The target was microsomal glutathione S-transferase 3 from Agaricomycetes: MAVTITLQPEHGYVAAALLSTFYLNLYQYLAVGRTRKAAGIAYPQMYADKAEMAASDAAKTFNYAQRAHGNTLETLPLVLISTVVSAVEFPRFAAAALGVWSFSRFLFTISYISGGPTKRNNLRGATGSALAFISLALAGTYTAAKISFGW

The starting design was a 92-residue minibinder: SEEKAKKKKKKAIKKLKKLKKKFKKKNKSGSPIDIIVNILYDMAIESVDGAPIESIGDTLDELLKIIEALLKRGASPLAILILLMVIIRIMN

Co-folded model of the target and the binder:
Amino acid sequence: MAVTITLQPEHGYVAAALLSTFYLNLYQYLAVGRTRKAAGIAYPQMYADKAEMAASDAAKTFNYAQRAHGNTLETLPLVLISTVVSAVEFPRFAAAALGVWSFSRFLFTISYISGGPTKRNNLRGATGSALAFISLALAGTYTAAKISFGW
Amino acid sequence: SEEKAKKKKKKAIKKLKKLKKKFKKKNKSGSPIDIIVNILYDMAIESVDGAPIESIGDTLDELLKIIEALLKRGASPLAILILLMVIIRIMN
Repeated sequence: MAVTITLQPEHGYVAAALLSTFYLNLYQYLAVGRTRKAAGIAYPQMYADKAEMAASDAAKTFNYAQRAHGNTLETLPLVLISTVVSAVEFPRFAAAALGVWSFSRFLFTISYISGGPTKRNNLRGATGSALAFISLALAGTYTAAKISFGW
Repeated sequence: SEEKAKKKKKKAIKKLKKLKKKFKKKNKSGSPIDIIVNILYDMAIESVDGAPIESIGDTLDELLKIIEALLKRGASPLAILILLMVIIRIMN
């Protein structure tokens, strides 16, 4: 027996938001590569050390790019999972929340790279993405419980 | 300055400990959410303590003021839970 899945326009919004996380991570991947090359920091070194940072603004910028990327990756799988689950019940919310997360993470990244650790914790980037992440976790948890228990 | 940021970190940790004590006084039910919020206070304190000095700033101060206002109004522990999770996230 074939199963037919009919997609609503809201599923298109979820797909667009999901794809935005791909471009966010691509940007971060490229920023790490460019800043690493500029700093002369070879693989497999993950971060410039304290002496390298003190001697070079390029090494500082590399560390900021690397941390912005890594810090984003820490929750990326979590927001992807919670978005897919939340979208079953709340497709418009899931798309909006993931879009906010992705855009806020982009602002977090450019603020961190350009201004260092003093600029990374701001209302638009850091707080916005934190709220989106938590909201998706709660909505995904509720949706999973609802489906599992037949509410 | 670095000294000013260190003082802000110490003040934030003292504030979190004070807010935790106030929460425990007002929320003695032993419910699962009360237990989780008490754990999150401890996690937030550790996150602020371990955070780079440069990460301590006005955003943290604003979040602590909101938590204090919610406690004074007798708001739901869920609201406090969310704000503590935000603090933990942005400090890491």

The site on the target ran from a polar patch at Arg67, Asn71 and Glu74 to a hydrophobic helical face at Ala126, Ala130, Leu131, Ile134 and Leu138. It also took in the stretch from Pro117 to Asn121. The binder met it with its fourth helix, its C-terminus and a loop carrying Glu54 and Ser55. All structures and effects described here were computed, and none was measured in the lab.

Each step mutated the best design so far, the parent, and was compared with it.

## Step 1: E54M

With E54M, predicted binding was unchanged. The binder's Glu54 had rested against the target's Pro117, and methionine leaned on neighbouring Thr118 instead. Trading one small contact for another apparently gained nothing, so the parent stayed.

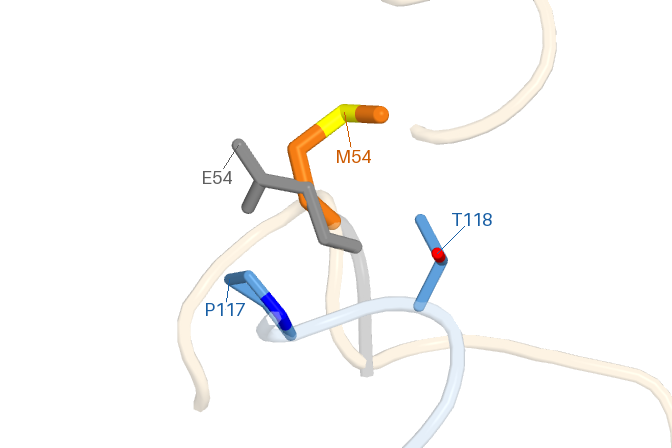
E54M beside the target's Pro117 and Thr118, with the old side chain in gray, the new one in orange and target residues in blue. The close-ups each come from a single predicted structure, whose polar contacts are dashed; the description keeps to bonds found in a majority of the models.

## Step 2: R89M/I90Y

The pair R89M/I90Y, in the fourth helix, weakened predicted binding. In the parent, Arg89 hydrogen-bonded to the target's Asn71 and formed a salt bridge with Glu74, while Ile90 sat against Ala126. Methionine cannot supply those polar interactions, and tyrosine needs more room than isoleucine. The mutant could not be placed reliably on the target, however, and either mutation might have been responsible. Both were dropped.

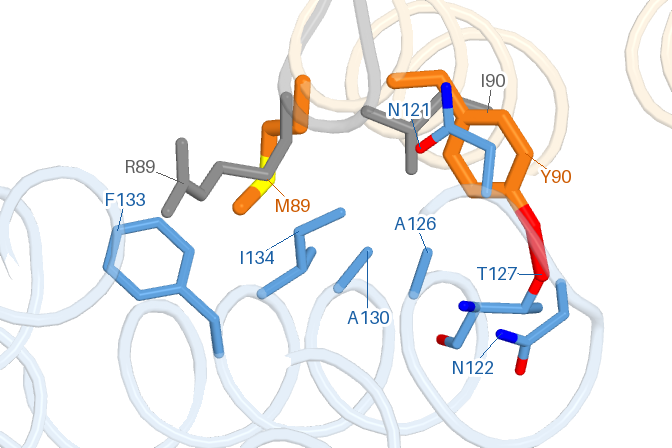
R89M/I90Y, with target residues including Asn121, Ala126, Ala130 and Ile134.

## Step 3: I90L/N92R

Predicted binding grew stronger with I90L/N92R. Leu90 kept isoleucine's backbone hydrogen bond to the target's Asn121 and its contact with Ala126, and now also packed against Asn121. At the C-terminus, Arg92 kept a backbone bond to the target's Arg67, exchanged the one to Asn71 for one to Arg120, and formed a salt bridge with Glu74, despite lying near the like charge of Arg67. Closer packing, the new charge pair or both may have helped. This design became the parent.

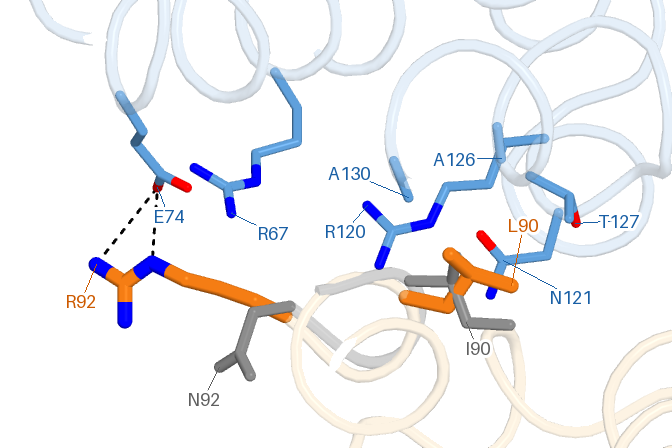
I90L/N92R, with target residues including Arg67, Glu74, Arg120, Asn121 and Ala126.

## Step 4: L90F

L90F made predicted binding much weaker. Leu90 had nestled against the target's Asn121 and Ala126, whereas the phenylalanine variant had no dependable bound arrangement to inspect. A rigid aromatic ring may have been too bulky for that space. Leucine was retained.

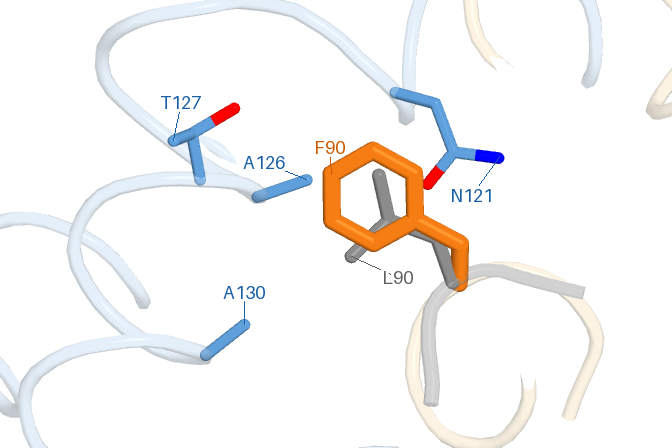
L90F, with the target's Asn121, Ala126, Thr127 and Ala130.

## Step 5: S55I

After S55I, in the binder's loop, predicted binding was much stronger. Serine had hydrogen-bonded to the target's Arg120. Isoleucine instead packed against both Arg120 and Pro117, keeping the backbone bond to Asn121, while the binder's Arg92 lost its backbone bond to Arg120.

Arginine has a hydrocarbon stem beneath its charged tip, and next to a proline ring this can offer a useful nonpolar surface. Covering it seems to have outweighed the lost hydrogen bonds. The mutation was carried forward.

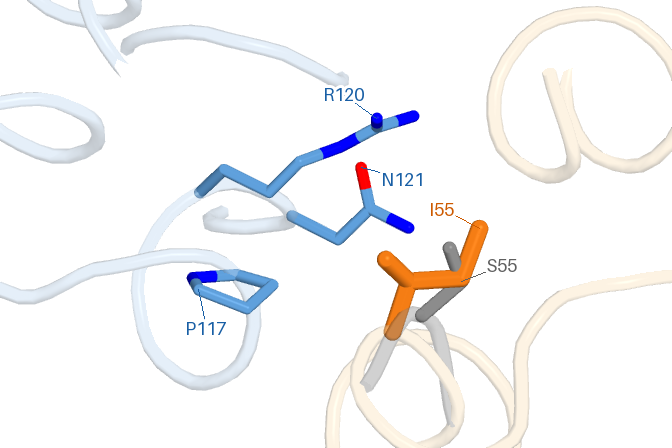
S55I, with the target's Pro117, Arg120 and Asn121.

## Step 6: T59M/L90G

Combining T59M/L90G gave much weaker predicted binding. In the third helix, Thr59 had hydrogen-bonded to the backbone of the target's Asn121, and methionine replaced this with packing on Asn121, Asn122 and Leu123. Gly90 kept the backbone bonds that leucine was by then making to Arg120 and Asn121, but had no side chain to pack with.

Although a few contacts appeared elsewhere, the binder's Ile55 lost its bond to Asn121, and Ile82 and Val86 lost touch with the target's Leu138 and Leu131. Glycine may have left a cavity and loosened the helix, but its effect could not be separated from methionine's. Neither was kept.

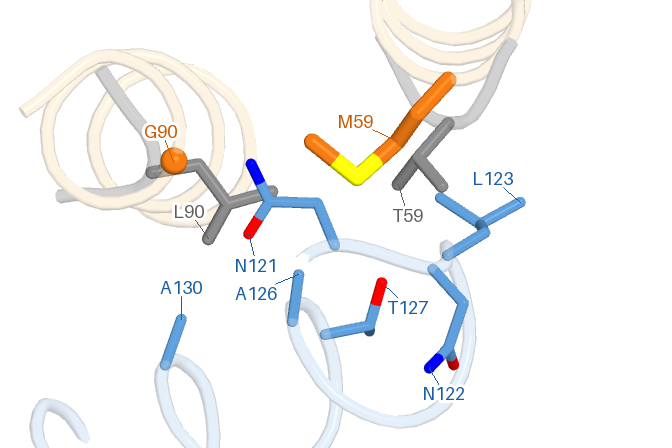
T59M/L90G, with target residues including Asn121, Asn122, Leu123 and Ala126.

## Step 7: I55D

I55D sharply weakened predicted binding. Aspartate formed a salt bridge with the target's Arg120, but gave up isoleucine's packing on Pro117 and Arg120 and its backbone bond to Asn121. Among smaller shifts, the backbone bond to Arg120 passed from the binder's Leu90 to Arg92. A charge pair must compete with water, and here it seemed a poor substitute for nonpolar contact. Ile55 stayed.

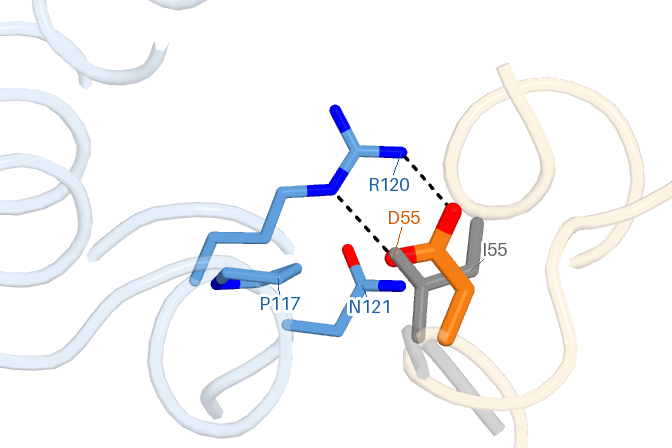
I55D, with the target's Pro117, Arg120 and Asn121.

## Step 8: R92Q

R92Q left predicted binding about where it was. Glutamine lost the salt bridge and packing with the target's Glu74, kept the backbone bond to Arg67 and added one to Asn71. The salt bridge therefore looked dispensable, hinting that Leu90 had mattered more in step 3. The parent kept Arg92.

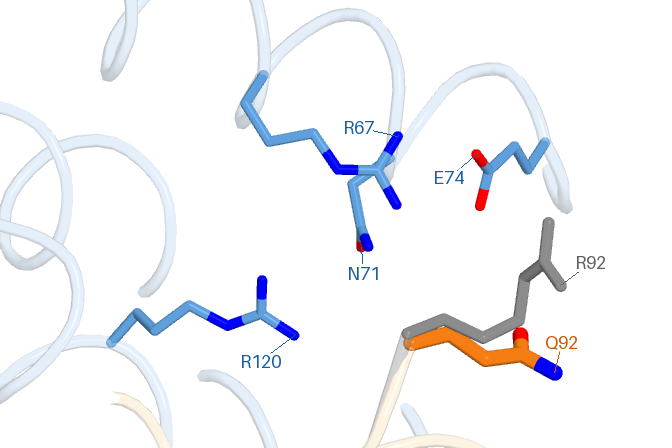
R92Q, with the target's Arg67, Asn71, Glu74 and Arg120.

## Step 9: E54Q

Predicted binding held steady under E54Q. Glutamine touched the target's Pro117 just as glutamate had, suggesting that the negative charge contributed little. The mutation was not adopted.

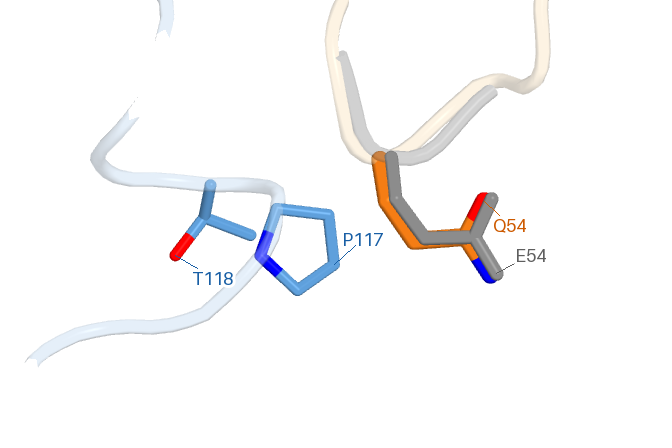
E54Q, with the target's Pro117 and Thr118.

## Step 10: I82M

I82M made no real difference to predicted binding. In the fourth helix, both side chains lay against the target's Ile134 and Leu138. This hydrophobic patch appeared to accept a flexible chain as readily as a branched one, and the parent was unchanged.

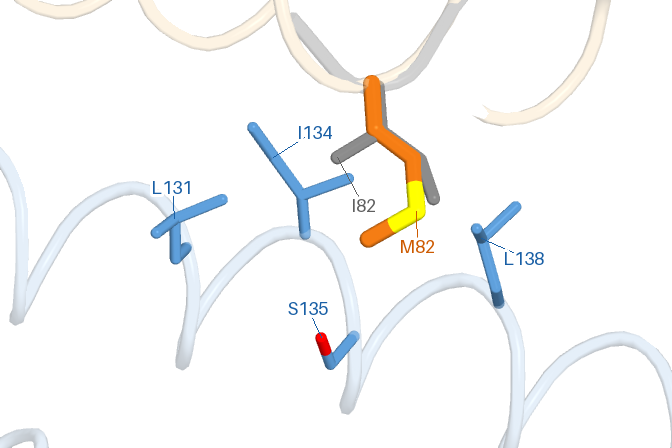
I82M, with the target's Leu131, Ile134, Ser135 and Leu138.

## Step 11: L90W

With L90W, predicted binding became far weaker. Leucine had packed on the target's Asn121 and Ala126, but tryptophan left the binder's placement uncertain. As with phenylalanine, crowding was a plausible cause, though there were no trustworthy contacts to confirm it. The mutation was discarded.

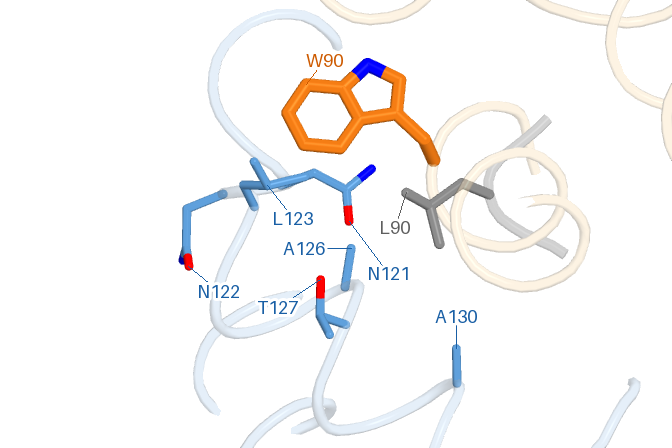
L90W, with target residues including Asn121, Leu123, Ala126 and Ala130.

## Step 12: I55A

The mutation I55A led to much weaker predicted binding. Alanine preserved the backbone bond to the target's Asn121 but no longer reached Pro117 or Arg120, and a new contact between the binder's Glu54 and Arg120 did not make up for it. Taken with serine and aspartate, this suggested that the position needed nonpolar bulk, so isoleucine remained.

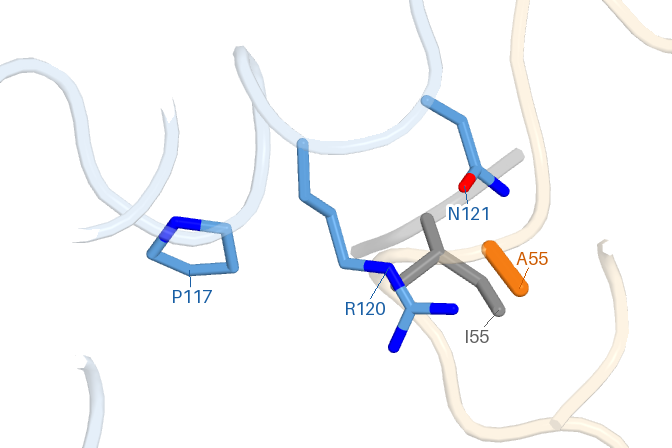
I55A, with the target's Pro117, Arg120 and Asn121.

## Step 13: G57N

G57N strengthened predicted binding. Gly57, in the binder's loop, had made no lasting contact with the target. Asparagine hydrogen-bonded to the backbone of Thr118 and Asn121, and the binder's Thr59 gained packing against Asn121 and Asn122. A short amide is well suited to pairing with exposed backbone, and it probably secured the loop without sacrificing an existing contact. This became the new parent.

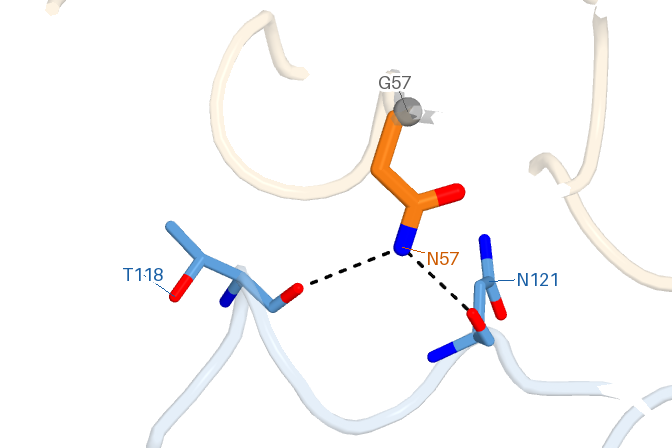
G57N, with the target's Thr118 and Asn121.

## Step 14: E54Q

Tried on this parent, E54Q had no appreciable effect on predicted binding. Either side chain again rested on the target's Pro117, so the charge still seemed unimportant with Asn57 nearby. Glu54 was left in place.

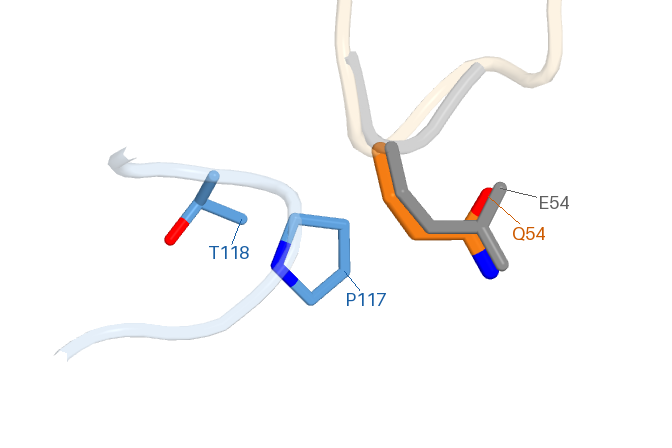
E54Q, with the target's Pro117 and Thr118.

## Step 15: M85L

Predicted binding was much the same with M85L. Leucine took over methionine's contact with the target's Ile134, apparently an even exchange between hydrophobic side chains of similar size. The parent retained Met85.

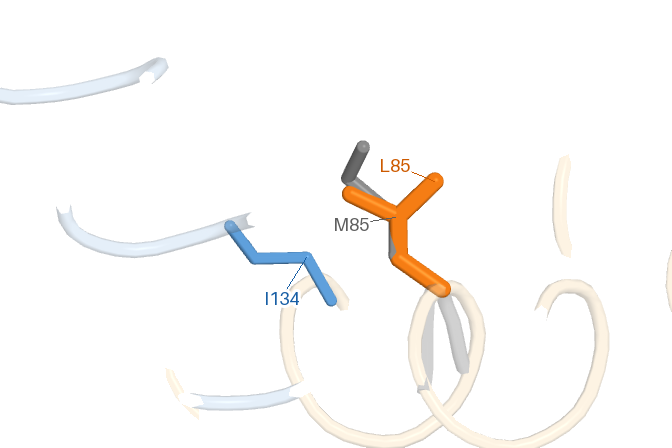
M85L, with the target's Ile134.

## Step 16: R89F

R89F resulted in weaker predicted binding. Arg89 had hydrogen-bonded to both the side chain and backbone of the target's Asn71, paired with Glu74 and packed on Thr75 and Ala130. Phenylalanine lay against Phe133 and Ile134 instead, and the binder's Val86 lost its own contact with Ile134. The polar network seemed worth more than this new packing, even with the target's positive Arg105 close by, and its loss may also have contributed in step 2. Arg89 was kept.

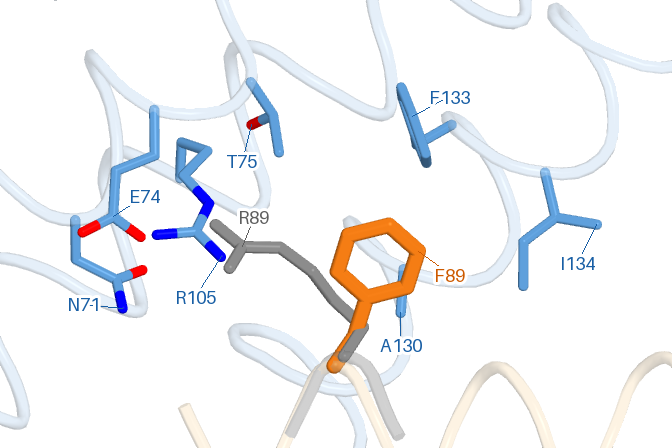
R89F, with target residues including Asn71, Glu74, Arg105, Phe133 and Ile134.

## What the predictions favored

The best design overall came from step 13 and carried S55I/G57N/I90L/N92R: SEEKAKKKKKKAIKKLKKLKKKFKKKNKSGSPIDIIVNILYDMAIESVDGAPIEIINDTLDELLKIIEALLKRGASPLAILILLMVIIRLMR

Its predicted binding was much stronger than that of the starting design, and its interface was modelled with confidence.

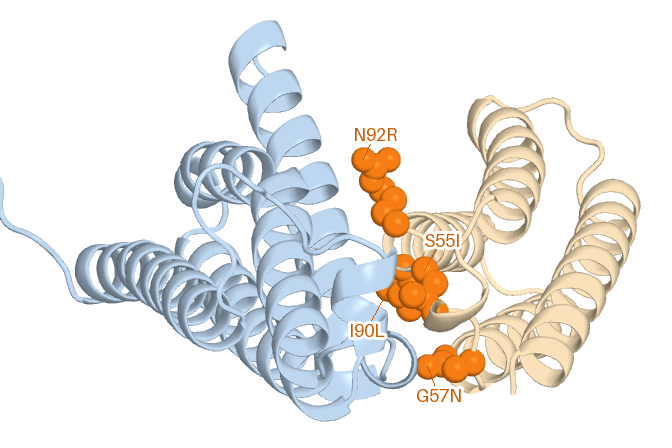
The whole final complex, with the target in pale blue, the binder in pale orange and side chains that differ from the start as orange spheres.

The predictions favored a binder that gripped the target's Pro117 to Asn122 stretch with both packing and hydrogen bonds. That meant a sizeable nonpolar side chain, isoleucine, at binder position 55, and asparagine at 57 to bond with the target's backbone, alongside Thr59. They also favored a medium-sized aliphatic residue, leucine, at 90 against Asn121 and Ala126, and arginine at 89 to engage Asn71 and Glu74.

Hydrophobic residues at binder positions 82, 85 and 86 covered the face around the target's Ile134, with conservative swaps tolerated at 82 and 85. Positions 54 and 92 did not appear to need their charges. The substitutions to avoid were small or acidic residues at 55, aromatic rings at 90 and nonpolar replacements for Arg89. Glycine at 90 was also suspect, though it was tried only together with methionine at 59.